# Mutations in a nanobody designed against a thioredoxin family protein

The target is a thioredoxin family protein.

Target sequence: MKRKILIITTKNCLGCSIQTKNVQTAIAKSSKNIELEVKDFSELPKRVLAKYKAYDYPFTSYELNDVVKFTSTGSCALAQIQRYIDLYI

Starting nanobody: EVQLVESGGGLVQPGGSLTLSCAASGSIDRIVFSAWYRQAPGKKRELVAGIFSYGEIYYMDSVKGRFTISRDNAKNSVYLQMNSLRAEDTAVYYCTAAIWYSGSQILRRYWGQGTLVTVSS

Modelled complex:
Amino acid sequence: MKRKILIITTKNCLGCSIQTKNVQTAIAKSSKNIELEVKDFSELPKRVLAKYKAYDYPFTSYELNDVVKFTSTGSCALAQIQRYIDLYI
Amino acid sequence: EVQLVESGGGLVQPGGSLTLSCAASGSIDRIVFSAWYRQAPGKKRELVAGIFSYGEIYYMDSVKGRFTISRDNAKNSVYLQMNSLRAEDTAVYYCTAAIWYSGSQILRRYWGQGTLVTVSS
């Protein structure tokens, strides 16, 4: 099973830093093997941003076997992220 | 790539002590999190203790006050000092590390092969 979380960020974004730290913590505490990728929106082609509808940052995608299972915007509490990992990937 | 190697497991009597060690080698950028998990037969793997690069430490309730996690960044090593061991601590103990690669902006998680701790009279 291939599990991945993608966080799309922007510059000078406190919520992005909070979300990144909380997702790193959730992955570290999970027994599931989850890869994390963090990309500034400017590093992604516009077609990719449009496909995700990722225009509010931080944008988080929860993916299983290259399929998007859940997405969120803004920072989430650690417990919420842990629940999303458990439910969707 | 990264390899984690555990050592220090063995047979010990109740009330005894062991020190587990985990050495990381290979392509190591920044270790964000190091931890010990354990798995007893028929049970799920459970987080025993963890240490974050920024200093936060976690312990499961049943080991608080008996186990101490520590790290040596110069050796890319993490340790678990286990004191006052009980029969219920019997398990295979696994080292894990989450490593951040700033060049690719990817976090990867690695696991060791495990070391057996048996607590028995």
């Amino acid at each position: 099973m291939k599990r991945k979380i993608l966080i799309i960020t922007t510059k000078n974004c406190l919520g992005c830093s909070i979300q990144t730290k909380n997702v790193q913590t959730a992955i570290a505490k999970s027994s599931k093997n989850i890869e994390l990728e963090v990309k500034d929106f400017s590093e992604l082609p516009k077609r990719v941003l449009a496909k995700y509808k990722a225009y509010d940052y931080p944008f988080t995608s929860y993916e299983l076997n290259d399929v998007v299972k859940f997405t969120s915007t803004g920072s989430c509490a650690l417990a919420q992220i842990q629940r999303y990992i458990d439910l969707y990937i | 790539e990264v390899q984690l190697v555990e050592s220090g497991g063995g047979l010990v009597q109740p009330g005894g002590s062991l020190t587990l060690s985990c050495a990381a080698s290979g392509s190591i950028d920044r270790i964000v999190f190091s931890a010990w998990y354990r798995q007893a037969p028929g049970k799920k793997r459970e987080l025993v203790a963890g240490i974050f690069s920024y200093g936060e430490i976690y312990y499961m309730d049943s080991v608080k006050g008996r186990f101490t996690i520590s790290r040596d960044n110069a050796k890319n090593s993490v340790y678990l000092q286990m004191n006052s061991l009980r029969a219920e601590d019997t398990a295979v103990y696994y080292c894990t590390a989450a490593i951040w690669y700033s060049g690719s902006q990817i976090l990867r998680r690695y696991w060791g092969q495990g070391t057996l701790v048996t607590v028995s009279s």

Every structure and effect described here is computed by prediction rather than measured.

## V32->M + R109->F

One would expect the V32->M + R109->F mutant (numbered sequentially along the chain) to bind the target more weakly than the starting nanobody, which remains the running best. In CDR1, V32 only grazes target Q24, whereas R109 in CDR3 hydrogen-bonds to the backbone of target I27, A28 and S30, where a helix gives way to a loop. The mutant cannot be placed reliably on the target. Phenylalanine has no side-chain donor to replace those bonds, a plausible cause, although the two mutations are not separated.

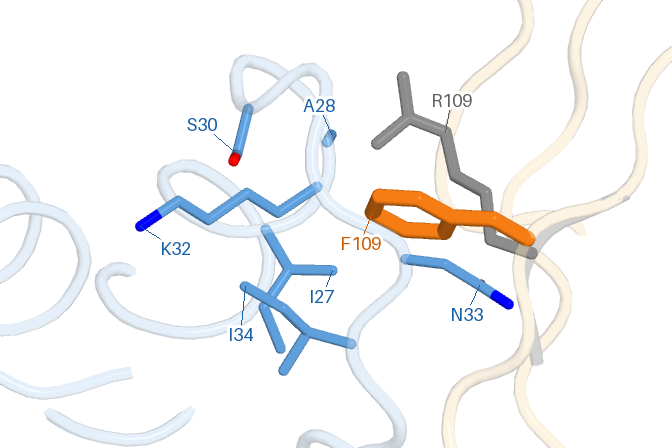
R109->F is laid onto the earlier design's pose near target I27, A28 and S30, with the old side chain gray, the new one orange and target residues blue. Each close-up shows one of several predicted models, with close polar atoms joined by dashes; the text goes by what most predictions agree on, which may be fewer bonds.

## V32->L + R108->Y

Relative to the running best, V32->L + R108->Y leaves the predicted association about the same. Leucine packs against Q24 on the target helix, which valine hardly reaches. In CDR3, tyrosine replaces the salt bridge between R108 and target E35 with packing, and binder W111 gains a hydrogen bond to target N33. Gains and losses may cancel, or each may matter little. The pair is not carried forward.

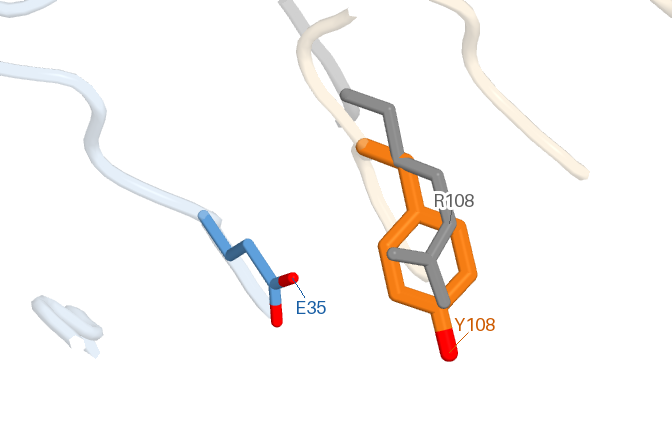
R108->Y is shown beside target E35.

## I106->S

Predicted binding under I106->S is preserved. This CDR3 residue lies against E37 on a target strand, and the small, polar serine keeps that contact. In this background the bulk of isoleucine appears dispensable, but removing it brings no advantage, so I106 stays.

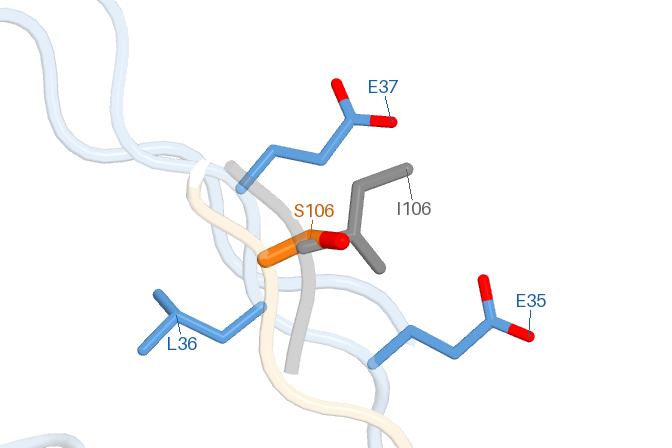
I106->S is shown with target E35, L36 and E37.

## F33->M + L107->W

With F33->M + L107->W in place, the target is predicted to be engaged worse than by the running best, and both mutations are dropped. F33 in CDR1 rests on target A28, while L107 in CDR3 both packs against target L36 and pairs with its backbone. No dependable arrangement emerges for the mutant. Tryptophan may crowd the target strand, or methionine may cover the alanine less well than a flat ring does, but neither effect is isolated.

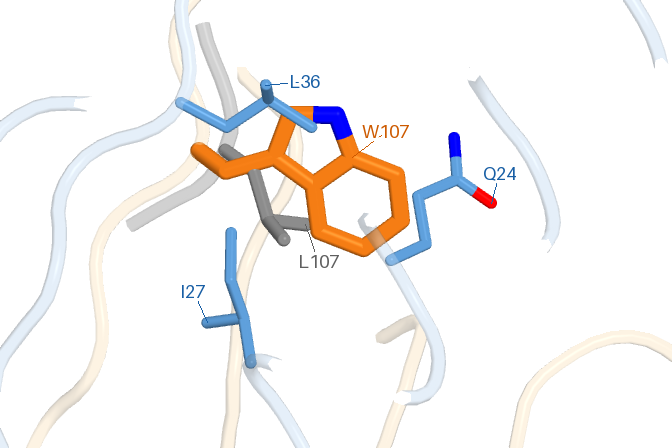
L107->W is shown among target Q24, I27 and L36.

## S104->M

One would expect the S104->M mutant to bind about as tightly as the running best. Serine at this CDR3 position only brushes target K39, and the longer methionine does no more. The side chain appears too peripheral for extra hydrophobic surface to help, and serine is retained.

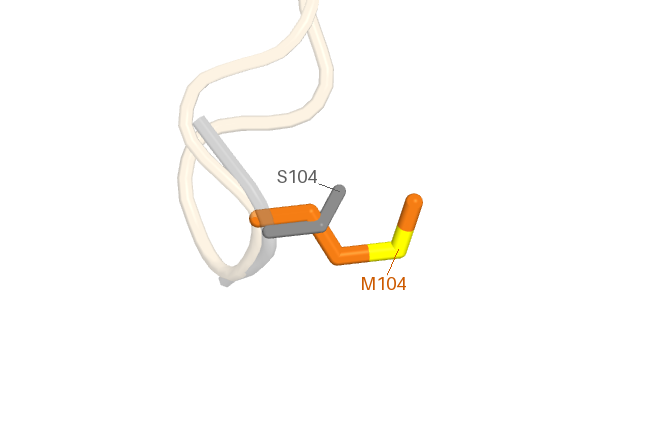
S104->M is shown with no target residue close enough to draw.

## L107->I

Relative to the running best, L107->I weakens the predicted association and is discarded. Leucine supplies packing and a main-chain hydrogen bond to target L36, whereas the isoleucine mutant has no trustworthy placement. Because the two residues are isomers, shape is the likely explanation. Isoleucine branches next to the backbone, which could disturb both the side-chain fit and the pairing with the target strand.

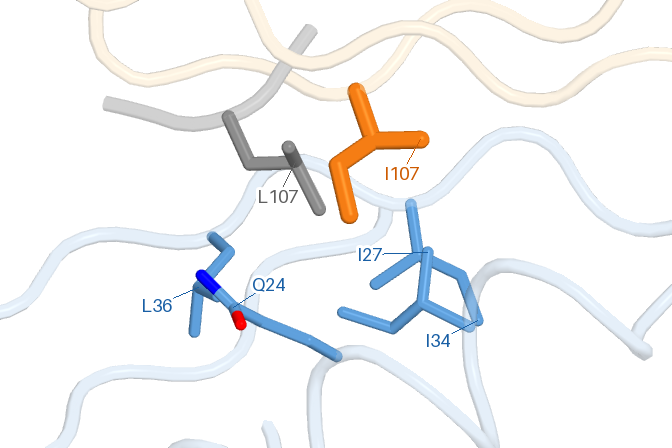
L107->I is shown with target Q24, I27, I34 and L36.

## G103->S

Modelled binding under G103->S is essentially unchanged. Neither residue makes a lasting contact with the target from this part of CDR3. The loop seems not to depend on the unusual flexibility of glycine here, but serine adds nothing evident and is not adopted.

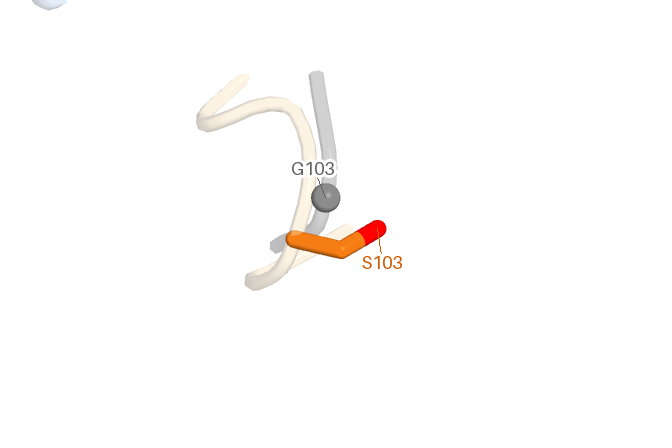
G103->S is shown without target residues, none being within drawing range.

## W100->Y + R108->Y

With W100->Y + R108->Y in place, the nanobody is expected to engage the target less well than the running best. The mutations replace a CDR3 tryptophan that lies against target V38 and the arginine paired with target E35, and the resulting complex is too uncertain for its contacts to be read. R108->Y is tolerated alongside V32->L, so suspicion falls on W100->Y, although this pair cannot settle the matter. Neither is kept.

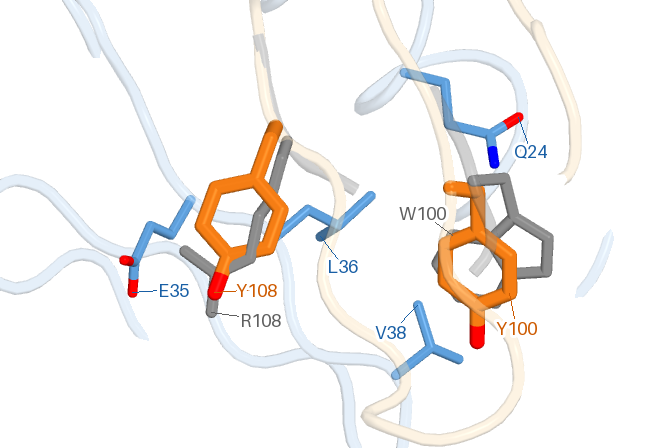
W100->Y + R108->Y is shown with target Q24, E35, L36 and V38.

## F33->Y

The F33->Y mutant would be expected to bind about as tightly as the running best. Tyrosine keeps an aromatic ring against target A28, whose small side chain lets a ring approach the helix closely. The added hydroxyl finds no evident partner on the target, and F33 remains.

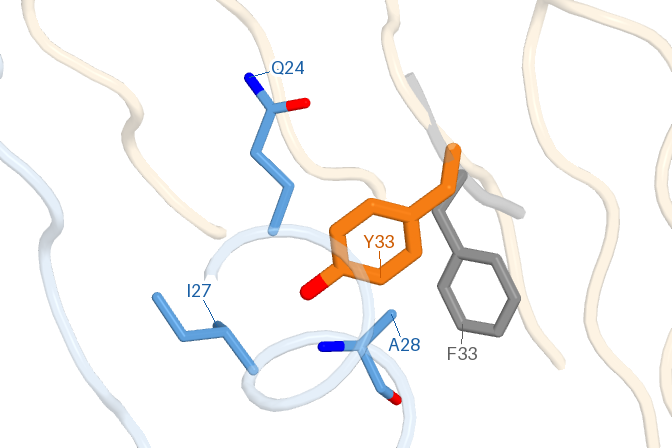
F33->Y is shown near target Q24, I27 and A28.

## I106->H

Relative to the running best, I106->H does not appreciably alter the computed association. Histidine lies against target E37, just as isoleucine and serine do. Quite different side chains thus seem able to supply this contact in the starting nanobody, which is still the running best.

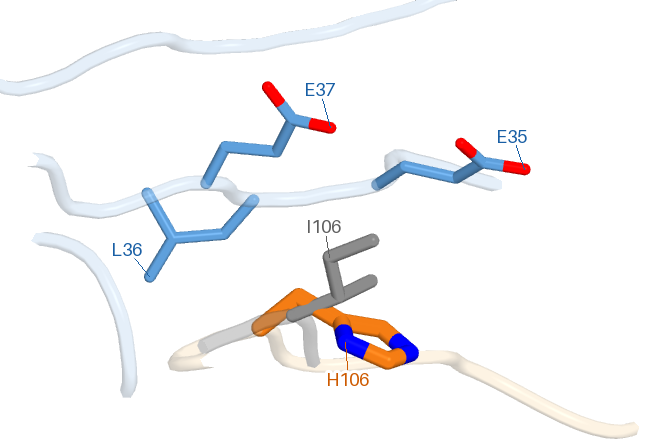
I106->H is shown alongside target E35, L36 and E37.

## W100->F

Predicted binding under W100->F is impaired, so tryptophan stays. W100 packs against target V38, but with phenylalanine the nanobody finds no well-defined position on the target. Taken with the earlier tyrosine mutant, this suggests that an aromatic ring alone is insufficient. The larger indole may be needed to reach the valine or to support the shape of CDR3.

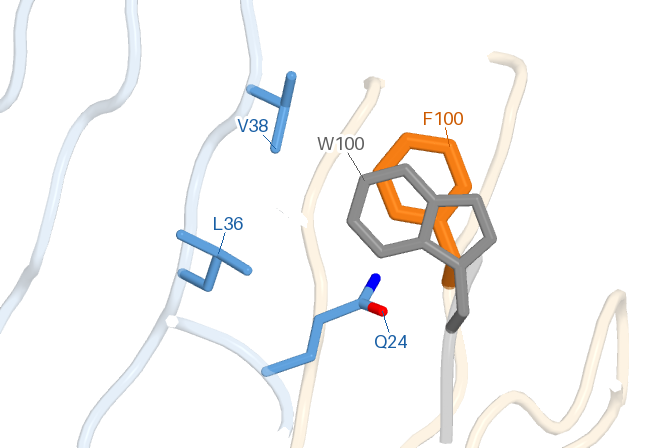
W100->F is shown with target Q24, L36 and V38.

## V32->D

With V32->D in place, modelled engagement of the target is worse than for the running best, and the mutation is dropped. Valine makes only glancing contact with target Q24, and the mutant's placement is uncertain, so the contacts do not explain the loss. One possibility is that a carboxylate beside the helix sheds water without finding a compensating partner.

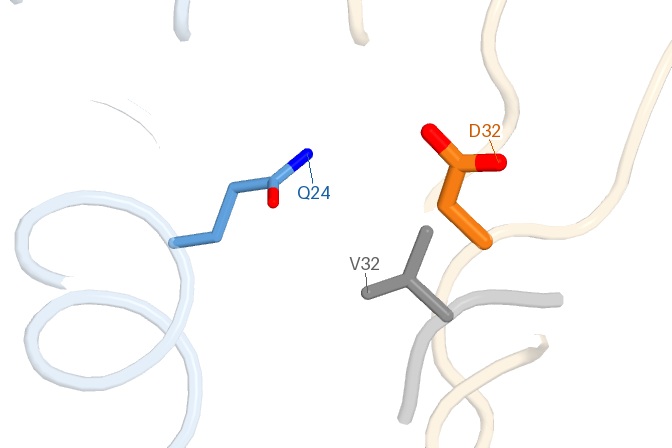
V32->D is shown beside target Q24.

## V32->L + Y58->L

One would expect the V32->L + Y58->L mutant to bind more tightly than the running best, which it now replaces. Marginal contacts become packing contacts at both sites: L32 meets target Q24, and L58 in CDR2 meets target K29. Glutamine and lysine have polar tips, but their methylene groups offer surface that suits leucine. V32->L gives no gain when paired with R108->Y, which hints at a role for Y58->L, yet neither leucine is tested alone and the credit belongs to the pair.

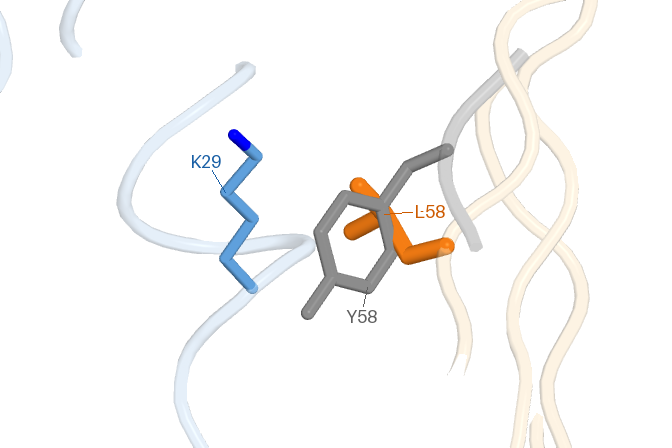
Y58->L is shown beside target K29.

## I106->Q

Relative to the new running best, I106->Q weakens the predicted association. In this background isoleucine packs against target E35. Glutamine instead lies against target E37 and hydrogen-bonds to it. That bond, which must compete with water, apparently does not repay the lost packing, and I106 is retained.

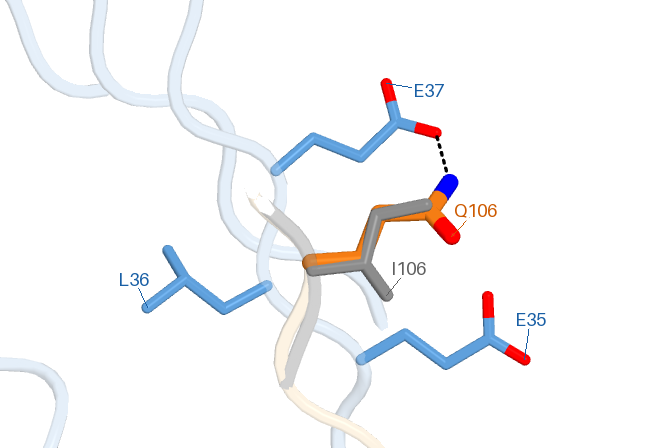
I106->Q is shown with target E35, L36 and E37.

## L32->F

Predicted binding under L32->F is improved. Phenylalanine keeps the contact that leucine makes with target Q24 and extends to target A28, one helical turn away. A broad, flat ring probably covers this face of the helix more completely than an aliphatic side chain can. F32 joins L58 in the running best.

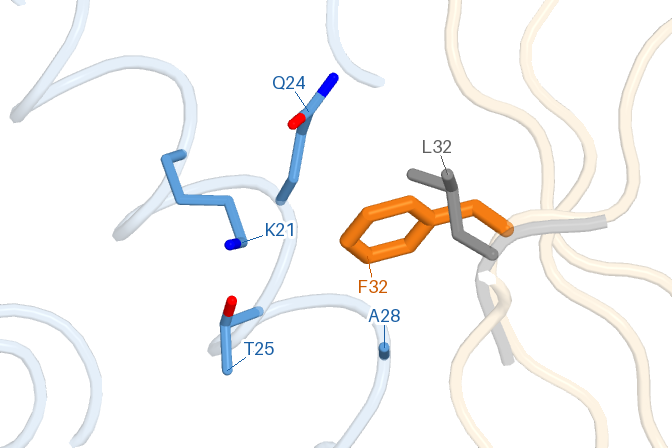
L32->F is shown with target K21, Q24, T25 and A28.

## F32->L + R108->S

With F32->L + R108->S in place, the target is expected to be engaged less well than by the running best. Returning to leucine gives up the contact with target A28, while serine loses both the packing and the salt bridge that R108 makes with target E35. The preceding mutant shows that the reversal is unfavorable by itself, so any further cost of R108->S is plausible but unproven. Neither mutation is carried forward.

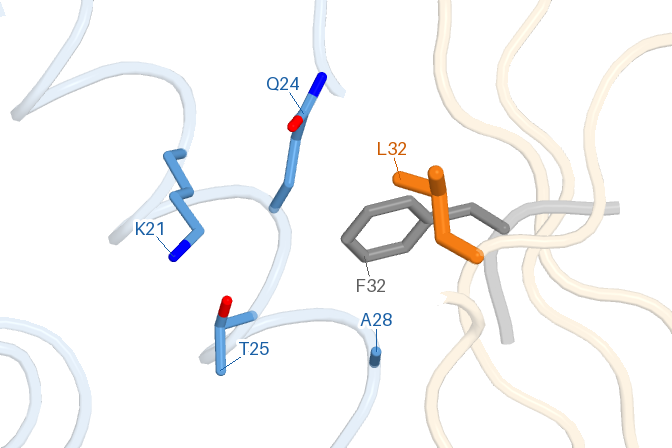
F32->L is shown with target K21, Q24, T25 and A28.

## I106->H with F32 and L58 present

One would expect the I106->H mutant to bind more weakly than the present running best, so isoleucine stays. I106 now spans target E35 and E37. Histidine contacts only the latter, and binder R108 also stops packing against target E35. The same mutation is neutral in the starting nanobody, which suggests that isoleucine becomes valuable once it reaches that glutamate. Tolerance in one background need not carry over to another.

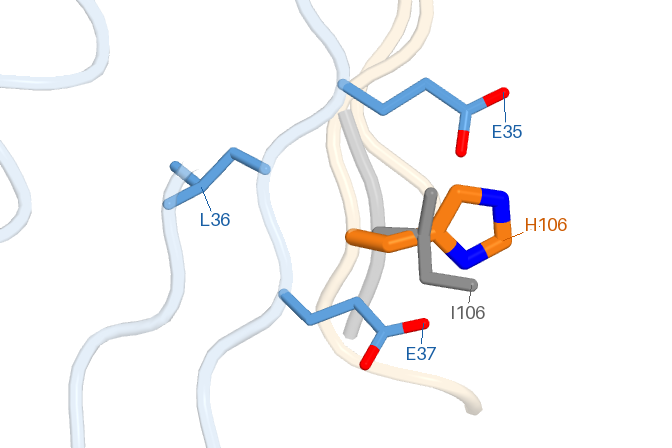
I106->H is shown near target E35, L36 and E37.

## R109->K

Relative to the running best, R109->K greatly strengthens the predicted association and is kept. Lysine preserves the hydrogen bonds to the backbone of target I27 and S30, loses the one to target A28, and shifts its packing from A28 to I27. Elsewhere, binder F32 gains contact with target T25 and binder W100 regains target V38, while binder F52 leaves target A28 and binder W111 leaves target S31.

Carbonyl groups at the end of a helix suit a positively charged donor. The more compact lysine may satisfy them while letting the surrounding interface settle differently, although the contacts alone do not account for so large a gain.

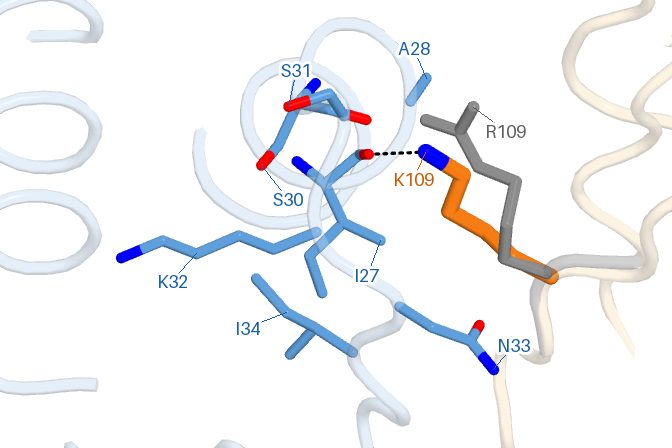
R109->K is shown with target I27, A28, S30 and their neighbors.

## V32->F + Y58->L + R109->K

The best design overall carries V32->F + Y58->L + R109->K. It is predicted to bind far better than the starting nanobody, and its interface is modelled with confidence.

Final sequence: EVQLVESGGGLVQPGGSLTLSCAASGSIDRIFFSAWYRQAPGKKRELVAGIFSYGEILYMDSVKGRFTISRDNAKNSVYLQMNSLRAEDTAVYYCTAAIWYSGSQILRKYWGQGTLVTVSS

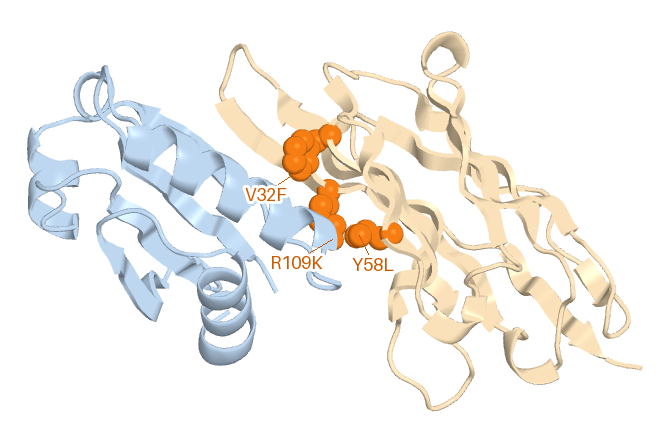
The whole final complex is shown with the target pale blue, the binder pale orange and the side chains that differ from the start as orange spheres.

Along the target helix, the predictions favor broad coverage by aromatic and hydrophobic side chains. Phenylalanine is the best residue tried at binder position 32, where it finally spans target K21, Q24, T25 and A28. Either phenylalanine or tyrosine serves at position 33 in the starting background, and L58, introduced as part of a pair, lies against target K29. Binder F52 and Y54 complete this surface, and framework Y37 hydrogen-bonds to the backbone of target K29 and S30, though none of these three is tested by mutation.

Where the helix ends, the predictions favor a charged hydrogen-bond donor at binder position 109, with lysine well ahead of arginine. Along the target strand, they favor keeping the CDR3 arrangement in which Q105 and L107 pair with the backbone of target V38 and L36. This calls for tryptophan at position 100, leucine at 107 and, in the later designs, isoleucine at 106. R108 complements target E35, although its salt bridge is not shown to be essential.

The mutations to avoid, on these predictions, are aspartate at binder position 32, smaller rings at 100, isoleucine at 107, and glutamine or histidine at 106 once the helix contacts have improved. Tryptophan at 107 and phenylalanine at 109 are also suspect, though seen only in double mutants. The changes tried at peripheral positions 103 and 104 offer no predicted gain.